# Editing a minibinder against ribosomal protein bS6

The target is small ribosomal subunit protein bS6 from Chloroflexota.

Target sequence: MREYELTFIVSPSGEEDQLQATIERVSRLVAGVEGEVTDVQPWGRRRLAYPIRHQRDGYFVTLRLRCRAQATAEIERALGLTEEVLRHLLVRWEAA

Starting binder: PREEAREVLEGMEEFFRLQEEGKLSEEEIERFIRRMKGIQGAIEELLKREGSRDLEKLFFILELFISNAPNPEVMTRERFAKYMRVAREIAQ

This is the structural model for those sequences.
Amino acid sequence: MREYELTFIVSPSGEEDQLQATIERVSRLVAGVEGEVTDVQPWGRRRLAYPIRHQRDGYFVTLRLRCRAQATAEIERALGLTEEVLRHLLVRWEAA
Amino acid sequence: PREEAREVLEGMEEFFRLQEEGKLSEEEIERFIRRMKGIQGAIEELLKREGSRDLEKLFFILELFISNAPNPEVMTRERFAKYMRVAREIAQ
Repeated sequence: MREYELTFIVSPSGEEDQLQATIERVSRLVAGVEGEVTDVQPWGRRRLAYPIRHQRDGYFVTLRLRCRAQATAEIERALGLTEEVLRHLLVRWEAA
Repeated sequence: PREEAREVLEGMEEFFRLQEEGKLSEEEIERFIRRMKGIQGAIEELLKREGSRDLEKLFFILELFISNAPNPEVMTRERFAKYMRVAREIAQ
């Protein structure tokens, strides 16, 4: 088991609960590969420097998670298929 | 991708140094935003021609920086340390 940080941008279009619903969906994706989300760090809603799919704003959020290293490719693949996730970055977490 | 990663890393290091020294004016923040947007645009053009995971990472790191540059609550060396580490690895 290794720790990772997953930062992603959630589309602002949809119901007011879209950020929370998306966090729950991403958490289920992580659980589906026997991983666990251990922390949620919202950044807030920010204007995008580069519009994505005609969206000018997005919700930025970082999750800390634990999973096997072999599971990271599946997590990234699943995030790429998640329509409300405009962009994502998965990096290995390391203590400073 | 090494040249782009070096430019991104250098910009982030200079930004946080000026911030910590109390020398990061609104004009300086806007200058950094324009500089980083230029790099991001160049990376976008490269990504249209070829898939590169390193370039995708740099693109998103720049998005995080540009979108949040005016917000000192999130624009901290601590929060960005991991992204600077990624850029440093790509630059090598």

Every structure here is a prediction, and every binding outcome is inferred from those models rather than measured.

1. The first edit is E44->L, made on the starting binder, our initial template (the best design so far). E44, in the binder's second helix, rests against the target's loop residue Y50 and hydrogen-bonds to it. Predicted affinity stays about the same, so the template is unchanged. Leucine still touches Y50 but cannot form the hydrogen bond, which suggests that bond is dispensable.

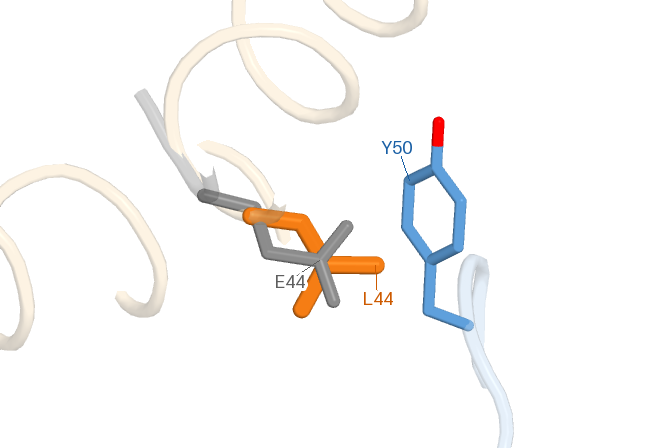
E44->L beside the target's Y50, with the old side chain in gray, the new one in orange and target residues in blue. In every panel, a dashed line is a polar contact in that particular model; only those that persist from model to model count as bonds in the text.

2. R85->H changes an arginine in the binder's fourth helix that forms a salt bridge with the target's E94 and a hydrogen bond to the backbone of its R92. The edit is predicted to leave binding essentially unchanged. Histidine makes no lasting contact with the target, so arginine's polar links may contribute less than their appearance suggests.

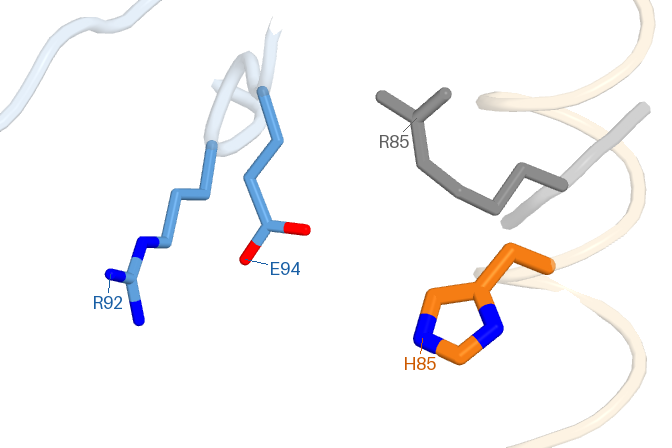
R85->H with the target's R92 and E94.

3. In the binder's third helix, F59 lies against the target's Y50 and R87. F59->Y is expected to reduce affinity. Tyrosine only grazes Y50 and loses R87, while the binder's nearby E63 gives up its contact with the target's A49 and its bond to the Y50 backbone. The added hydroxyl probably fits poorly where a plain nonpolar ring sat.

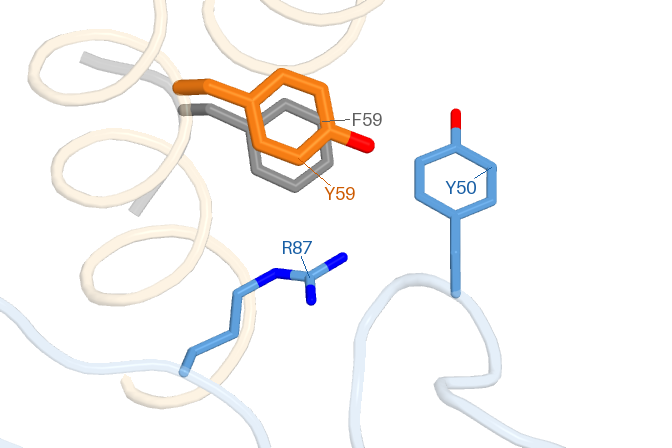
F59->Y with the target's Y50 and R87.

4. V86->I adds a carbon to a fourth-helix residue that touches V91 on a target strand. Predicted affinity decreases. Isoleucine reaches the same V91, and farther away the binder's S67 loses its bond to the target's A49 backbone. The local contacts do not explain the decline, though there may be little room for more than valine.

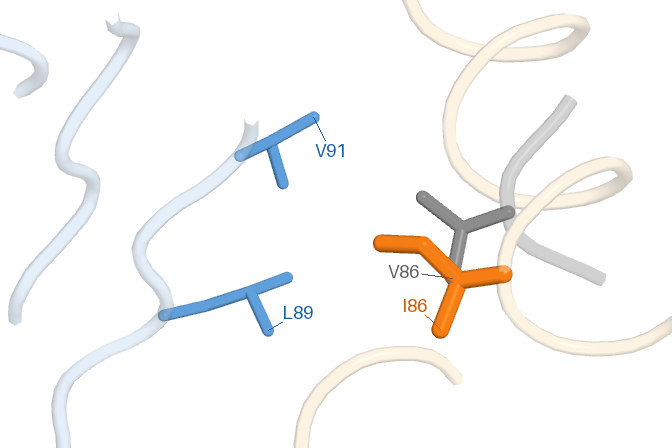
V86->I with the target's L89 and V91.

5. This design combines I61->M, R79->H and K82->Y. In the template, I61 brushes the target's L89, R79 leans on its W43, and K82 touches its V91 and forms a salt bridge with its E5. Together the edits are predicted to impair binding severely. The binder can no longer be placed reliably on the target. Losing positive charges near the acidic E5 may matter, but no single edit can be blamed.

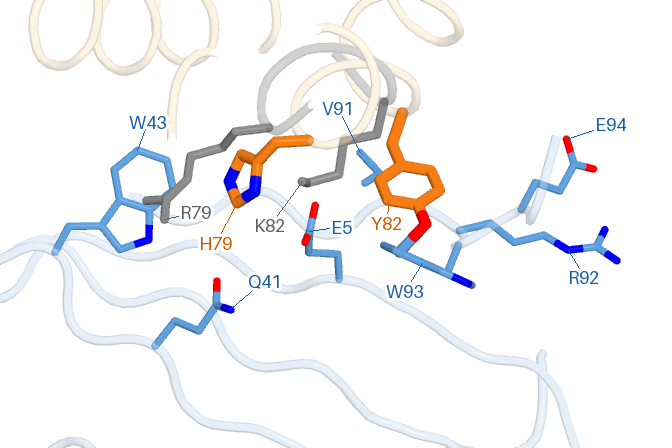
K82->Y and R79->H with target residues including E5, W43, V91 and W93.

6. R85->L puts a nonpolar side chain in place of the arginine that links to the target's R92 and E94. Little change in affinity is expected. Like histidine, leucine has no stable partner on the target. These links may be exposed to water, which would offset much of their benefit.

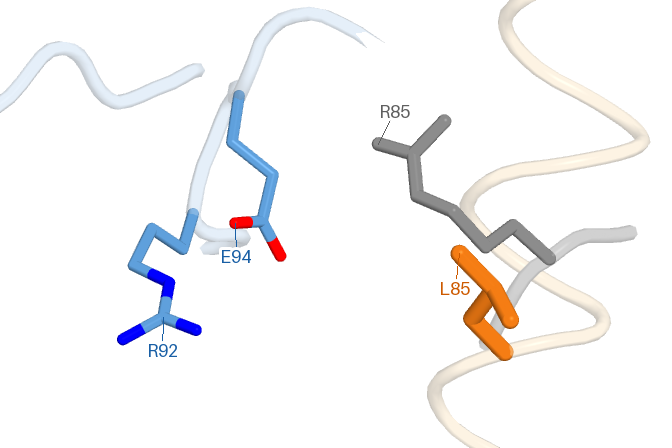
R85->L with the target's R92 and E94.

7. With R85->M, the same arginine, bonded to the target's E94 and R92 backbone, becomes a flexible, uncharged residue. Predicted affinity again holds level. Methionine also fails to engage the target. Since quite different side chains serve about as well as arginine, this position seems to carry little of the interface.

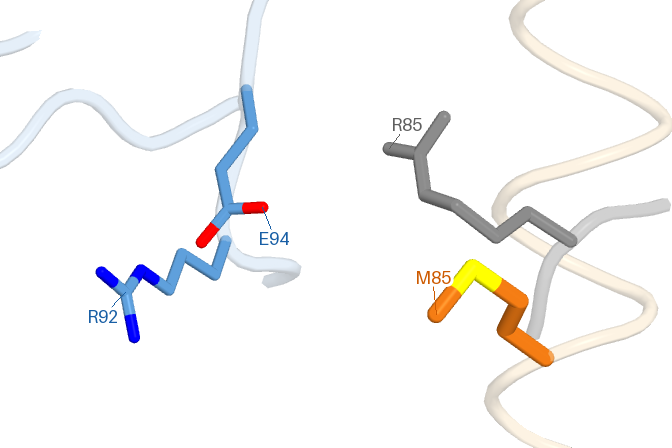
R85->M with the target's R92 and E94.

8. V86->M replaces the compact valine against the target's V91 with a longer side chain. The edit is predicted to impair binding. Methionine reaches the target's L89 as well as V91, but the binder's F80 loses the target's W43. Both larger residues tried here fare worse, so extra bulk plausibly disturbs how the fourth helix sits.

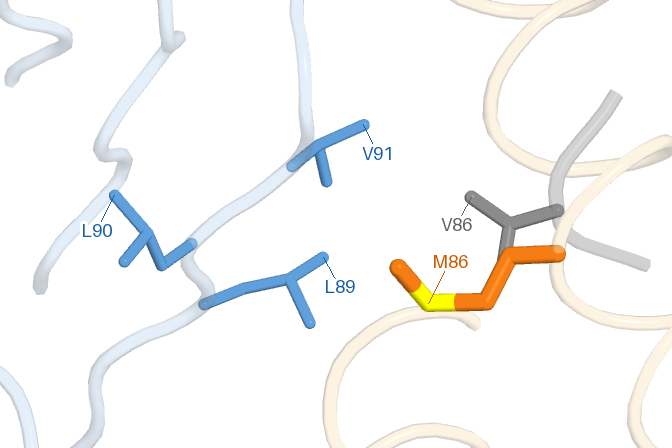
V86->M with the target's L89, L90 and V91.

9. Next come F59->M, I66->M and Y83->H together. F59 touches the target's Y50 and R87, and I66 its A49. Y83, in the fourth helix, hydrogen-bonds to the target's T7 and lies against its W43 and L89. Predicted affinity decreases sharply. The binder's M66 keeps its contact, but M59 has no consistent partner and H83 only skims those of tyrosine. Losing the large aromatic rings is a likely cause, although the edits are not separated.

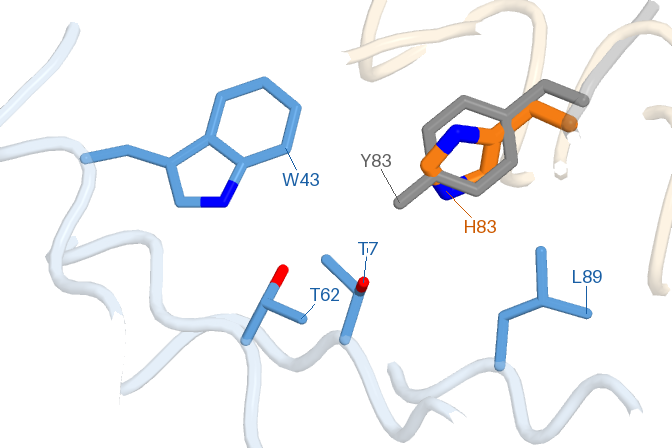
Y83->H with the target's T7, W43, T62 and L89.

10. S67, in the binder's third helix, hydrogen-bonds to the backbone of the target's R47 and A49 and touches the target's F60. S67->P is expected to reduce affinity. Proline makes only faint contact with R47, and the binder's E63 loses its own bond to the A49 backbone. Proline has no hydrogen-bond donor and tends to distort helices, and either could loosen the grip on this loop.

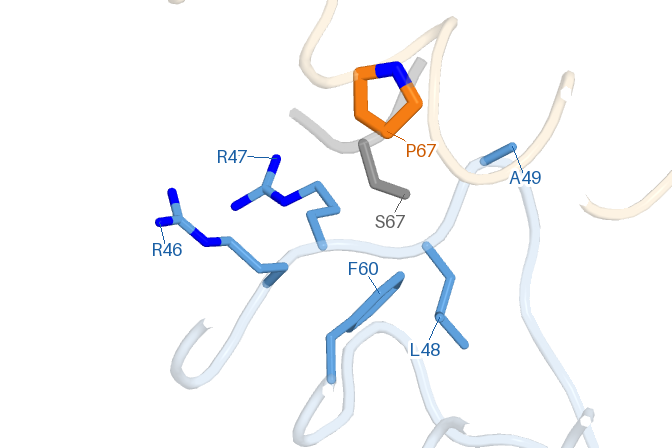
S67->P with the target's R46, R47, L48, A49 and F60.

11. E44->V places a small, branched residue where glutamate touches and hydrogen-bonds to the target's Y50. No appreciable effect on binding is predicted. Valine keeps the contact without the hydrogen bond, as leucine did. Simply covering Y50 appears to be enough here.

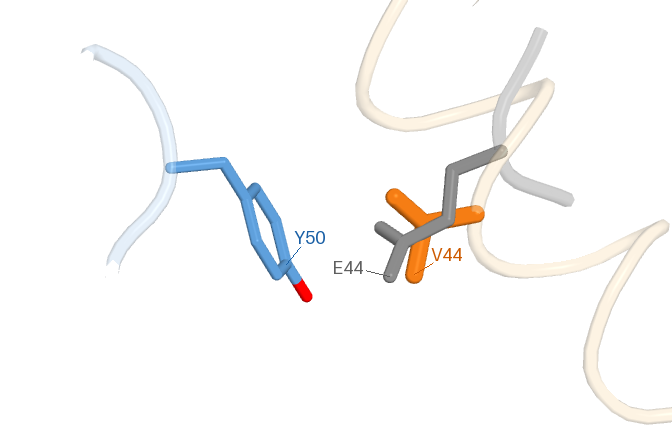
E44->V with the target's Y50.

12. K57->E reverses the charge of a third-helix residue that rests on the target's L89. Predicted affinity decreases. Glutamate still touches L89, so that contact does not account for the result. Electrostatics might: the neighboring binder residue R53 pairs with the target's E76, and a new negative charge in this region could be unwelcome.

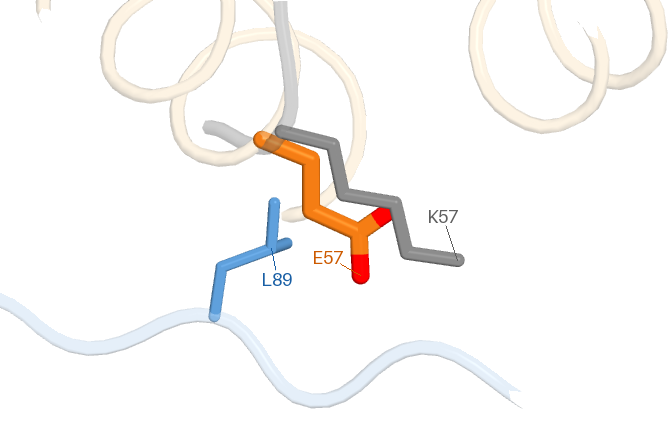
K57->E with the target's L89.

13. K82->R keeps the positive charge of the fourth-helix lysine that touches the target's V91 and forms a salt bridge with its E5. The edit is expected to enhance affinity, and this design becomes the template. Arginine retains the salt bridge and trades V91 for the target's W93, whose ring may suit its flat end group. The binder's R79 also pairs with E5, but it does so in several poorer designs too.

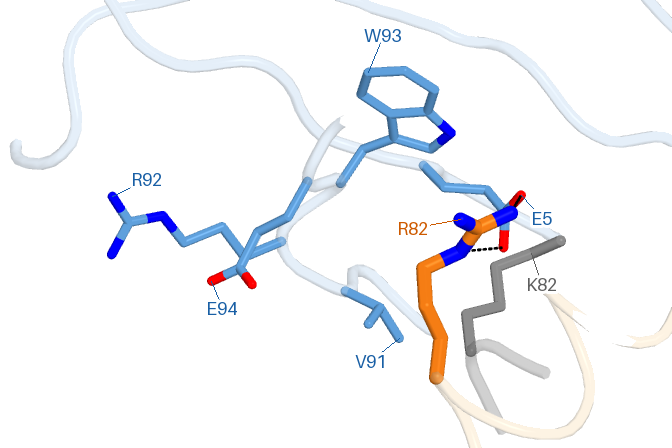
K82->R with the target's E5, V91, R92, W93 and E94.

14. This design makes E44->W, K57->R and F80->L. In the current template, E44 touches the target's Y50, K57 touches its L89, and the fourth-helix F80 has no regular contact with it. The combination is predicted to improve binding, and all its edits pass into the new template. The binder's W44 and R57 keep the same partners, and L80 stays clear of the target. The contacts do not explain the gain or show which edit supplies it.

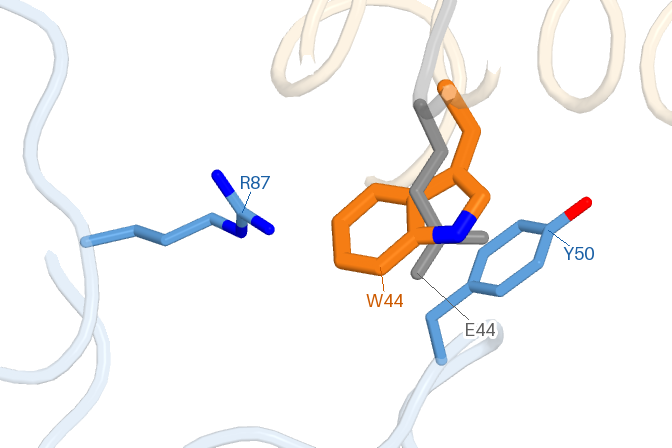
E44->W with the target's Y50 and R87.

15. W44->L shrinks the newly introduced tryptophan lying against the target's Y50. Affinity is expected to remain about level, so tryptophan stays. Leucine touches Y50 too. Alongside the earlier edits at this position, that suggests the large ring is not essential, and that the previous gain may owe more to K57->R, F80->L or both.

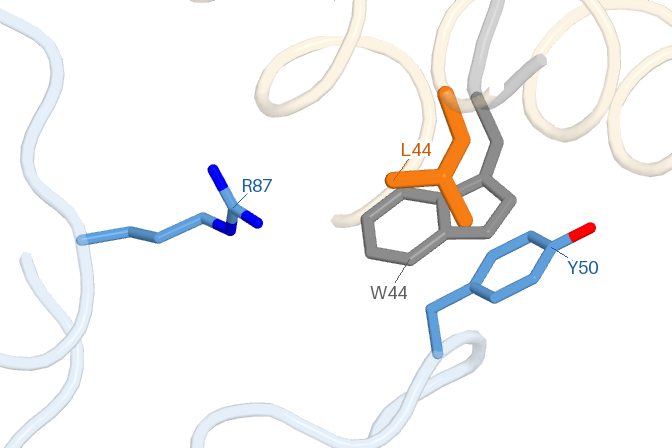
W44->L with the target's Y50 and R87.

16. M12->L alters a residue in the binder's first helix that has no sustained contact with the target. Predicted binding is much the same, and the template keeps methionine. Leucine does not reach the target either, so a swap between similar nonpolar residues probably has little to affect.

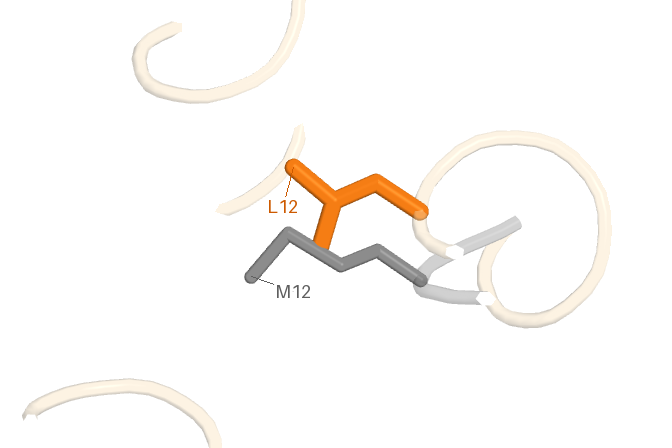
M12->L, with no target residue near enough to be drawn.

17. R82->N substitutes a short, neutral side chain for the arginine that forms a salt bridge with the target's E5 and touches its W93. Predicted affinity increases, making this design the template. Asparagine keeps W93 and hydrogen-bonds to the backbone of the target's E94. The binder's E78 and R79 now also touch W93, and its R57 bonds to the target's L90 backbone. The shorter residue may let the helix settle against this strand, while R79 still pairs with E5.

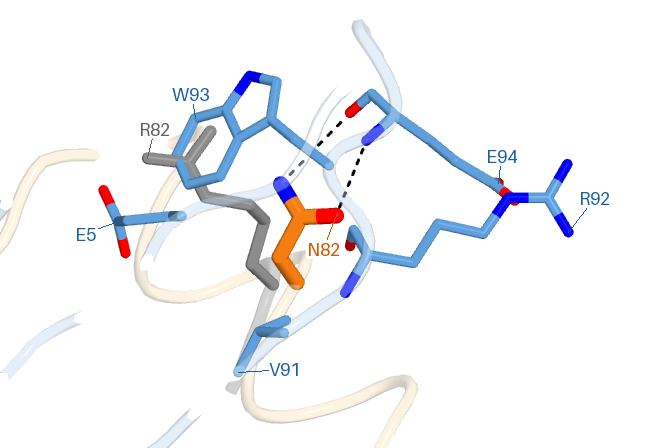
R82->N with the target's E5, V91, R92, W93 and E94.

18. N82->K returns the original lysine to the position where asparagine touches the target's W93 and bonds to its E94 backbone. This is predicted to impair binding greatly, so asparagine is retained. Lysine restores the E5 salt bridge and touches V91 and W93, but the E94 bond disappears. The binder's R57, R79 and Y83 also lose the target's L90, W93 and V91, respectively. Fit along this strand seems to matter more than another charge pair with E5.

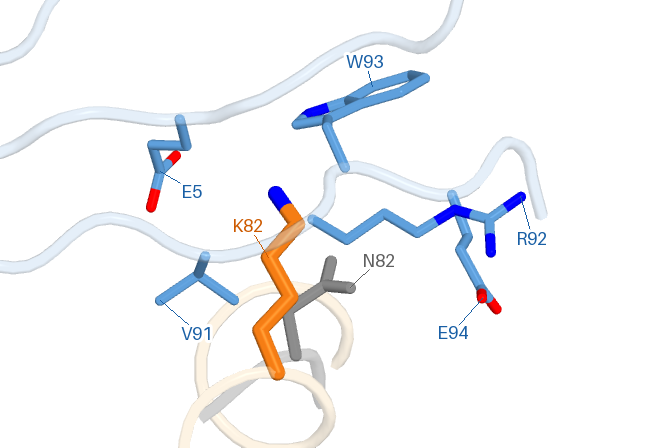
N82->K with the target's E5, V91, R92, W93 and E94.

The best overall is design 17, which differs from the start by E44->W, K57->R, F80->L and K82->N. Its predicted affinity is far higher than the starting binder's, and its interface is modelled with confidence.

Final binder: PREEAREVLEGMEEFFRLQEEGKLSEEEIERFIRRMKGIQGAIWELLKREGSRDLERLFFILELFISNAPNPEVMTRERLANYMRVAREIAQ

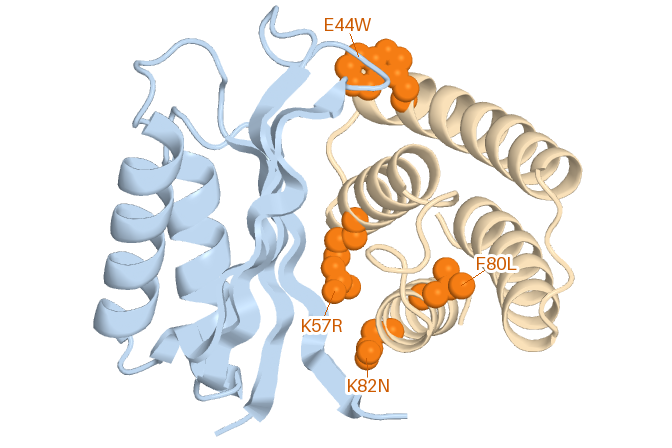
The final complex, with the target in pale blue, the binder in pale orange and the side chains that differ from the start as orange spheres.

The predictions favor a binder that lays its third and fourth helices across the target's strands and the loop around Y50. At the center, the binder's F60 covers a patch including the target's T7, I9 and L89, while its L64 meets the target's W43 and F60. Neither was edited, so their importance is inferred from contacts alone.

Around that core, the models prefer phenylalanine at binder position 59, against the target's Y50 and R87, and a compact valine at 86, against its V91. At 82 they favor asparagine, short and able to hydrogen-bond to the target's backbone, over arginine and especially lysine. A positive residue suits 57, and serine suits 67 better than proline. Tyrosine at 83 and arginine at 79 look worth keeping, though each was changed only alongside other edits. Positions 44 and 85 tolerate varied side chains, and 12 accepts leucine.

The changes to avoid, by these predictions, are tyrosine at 59, extra bulk at 86, an acid at 57, proline at 67 and a return to lysine at 82.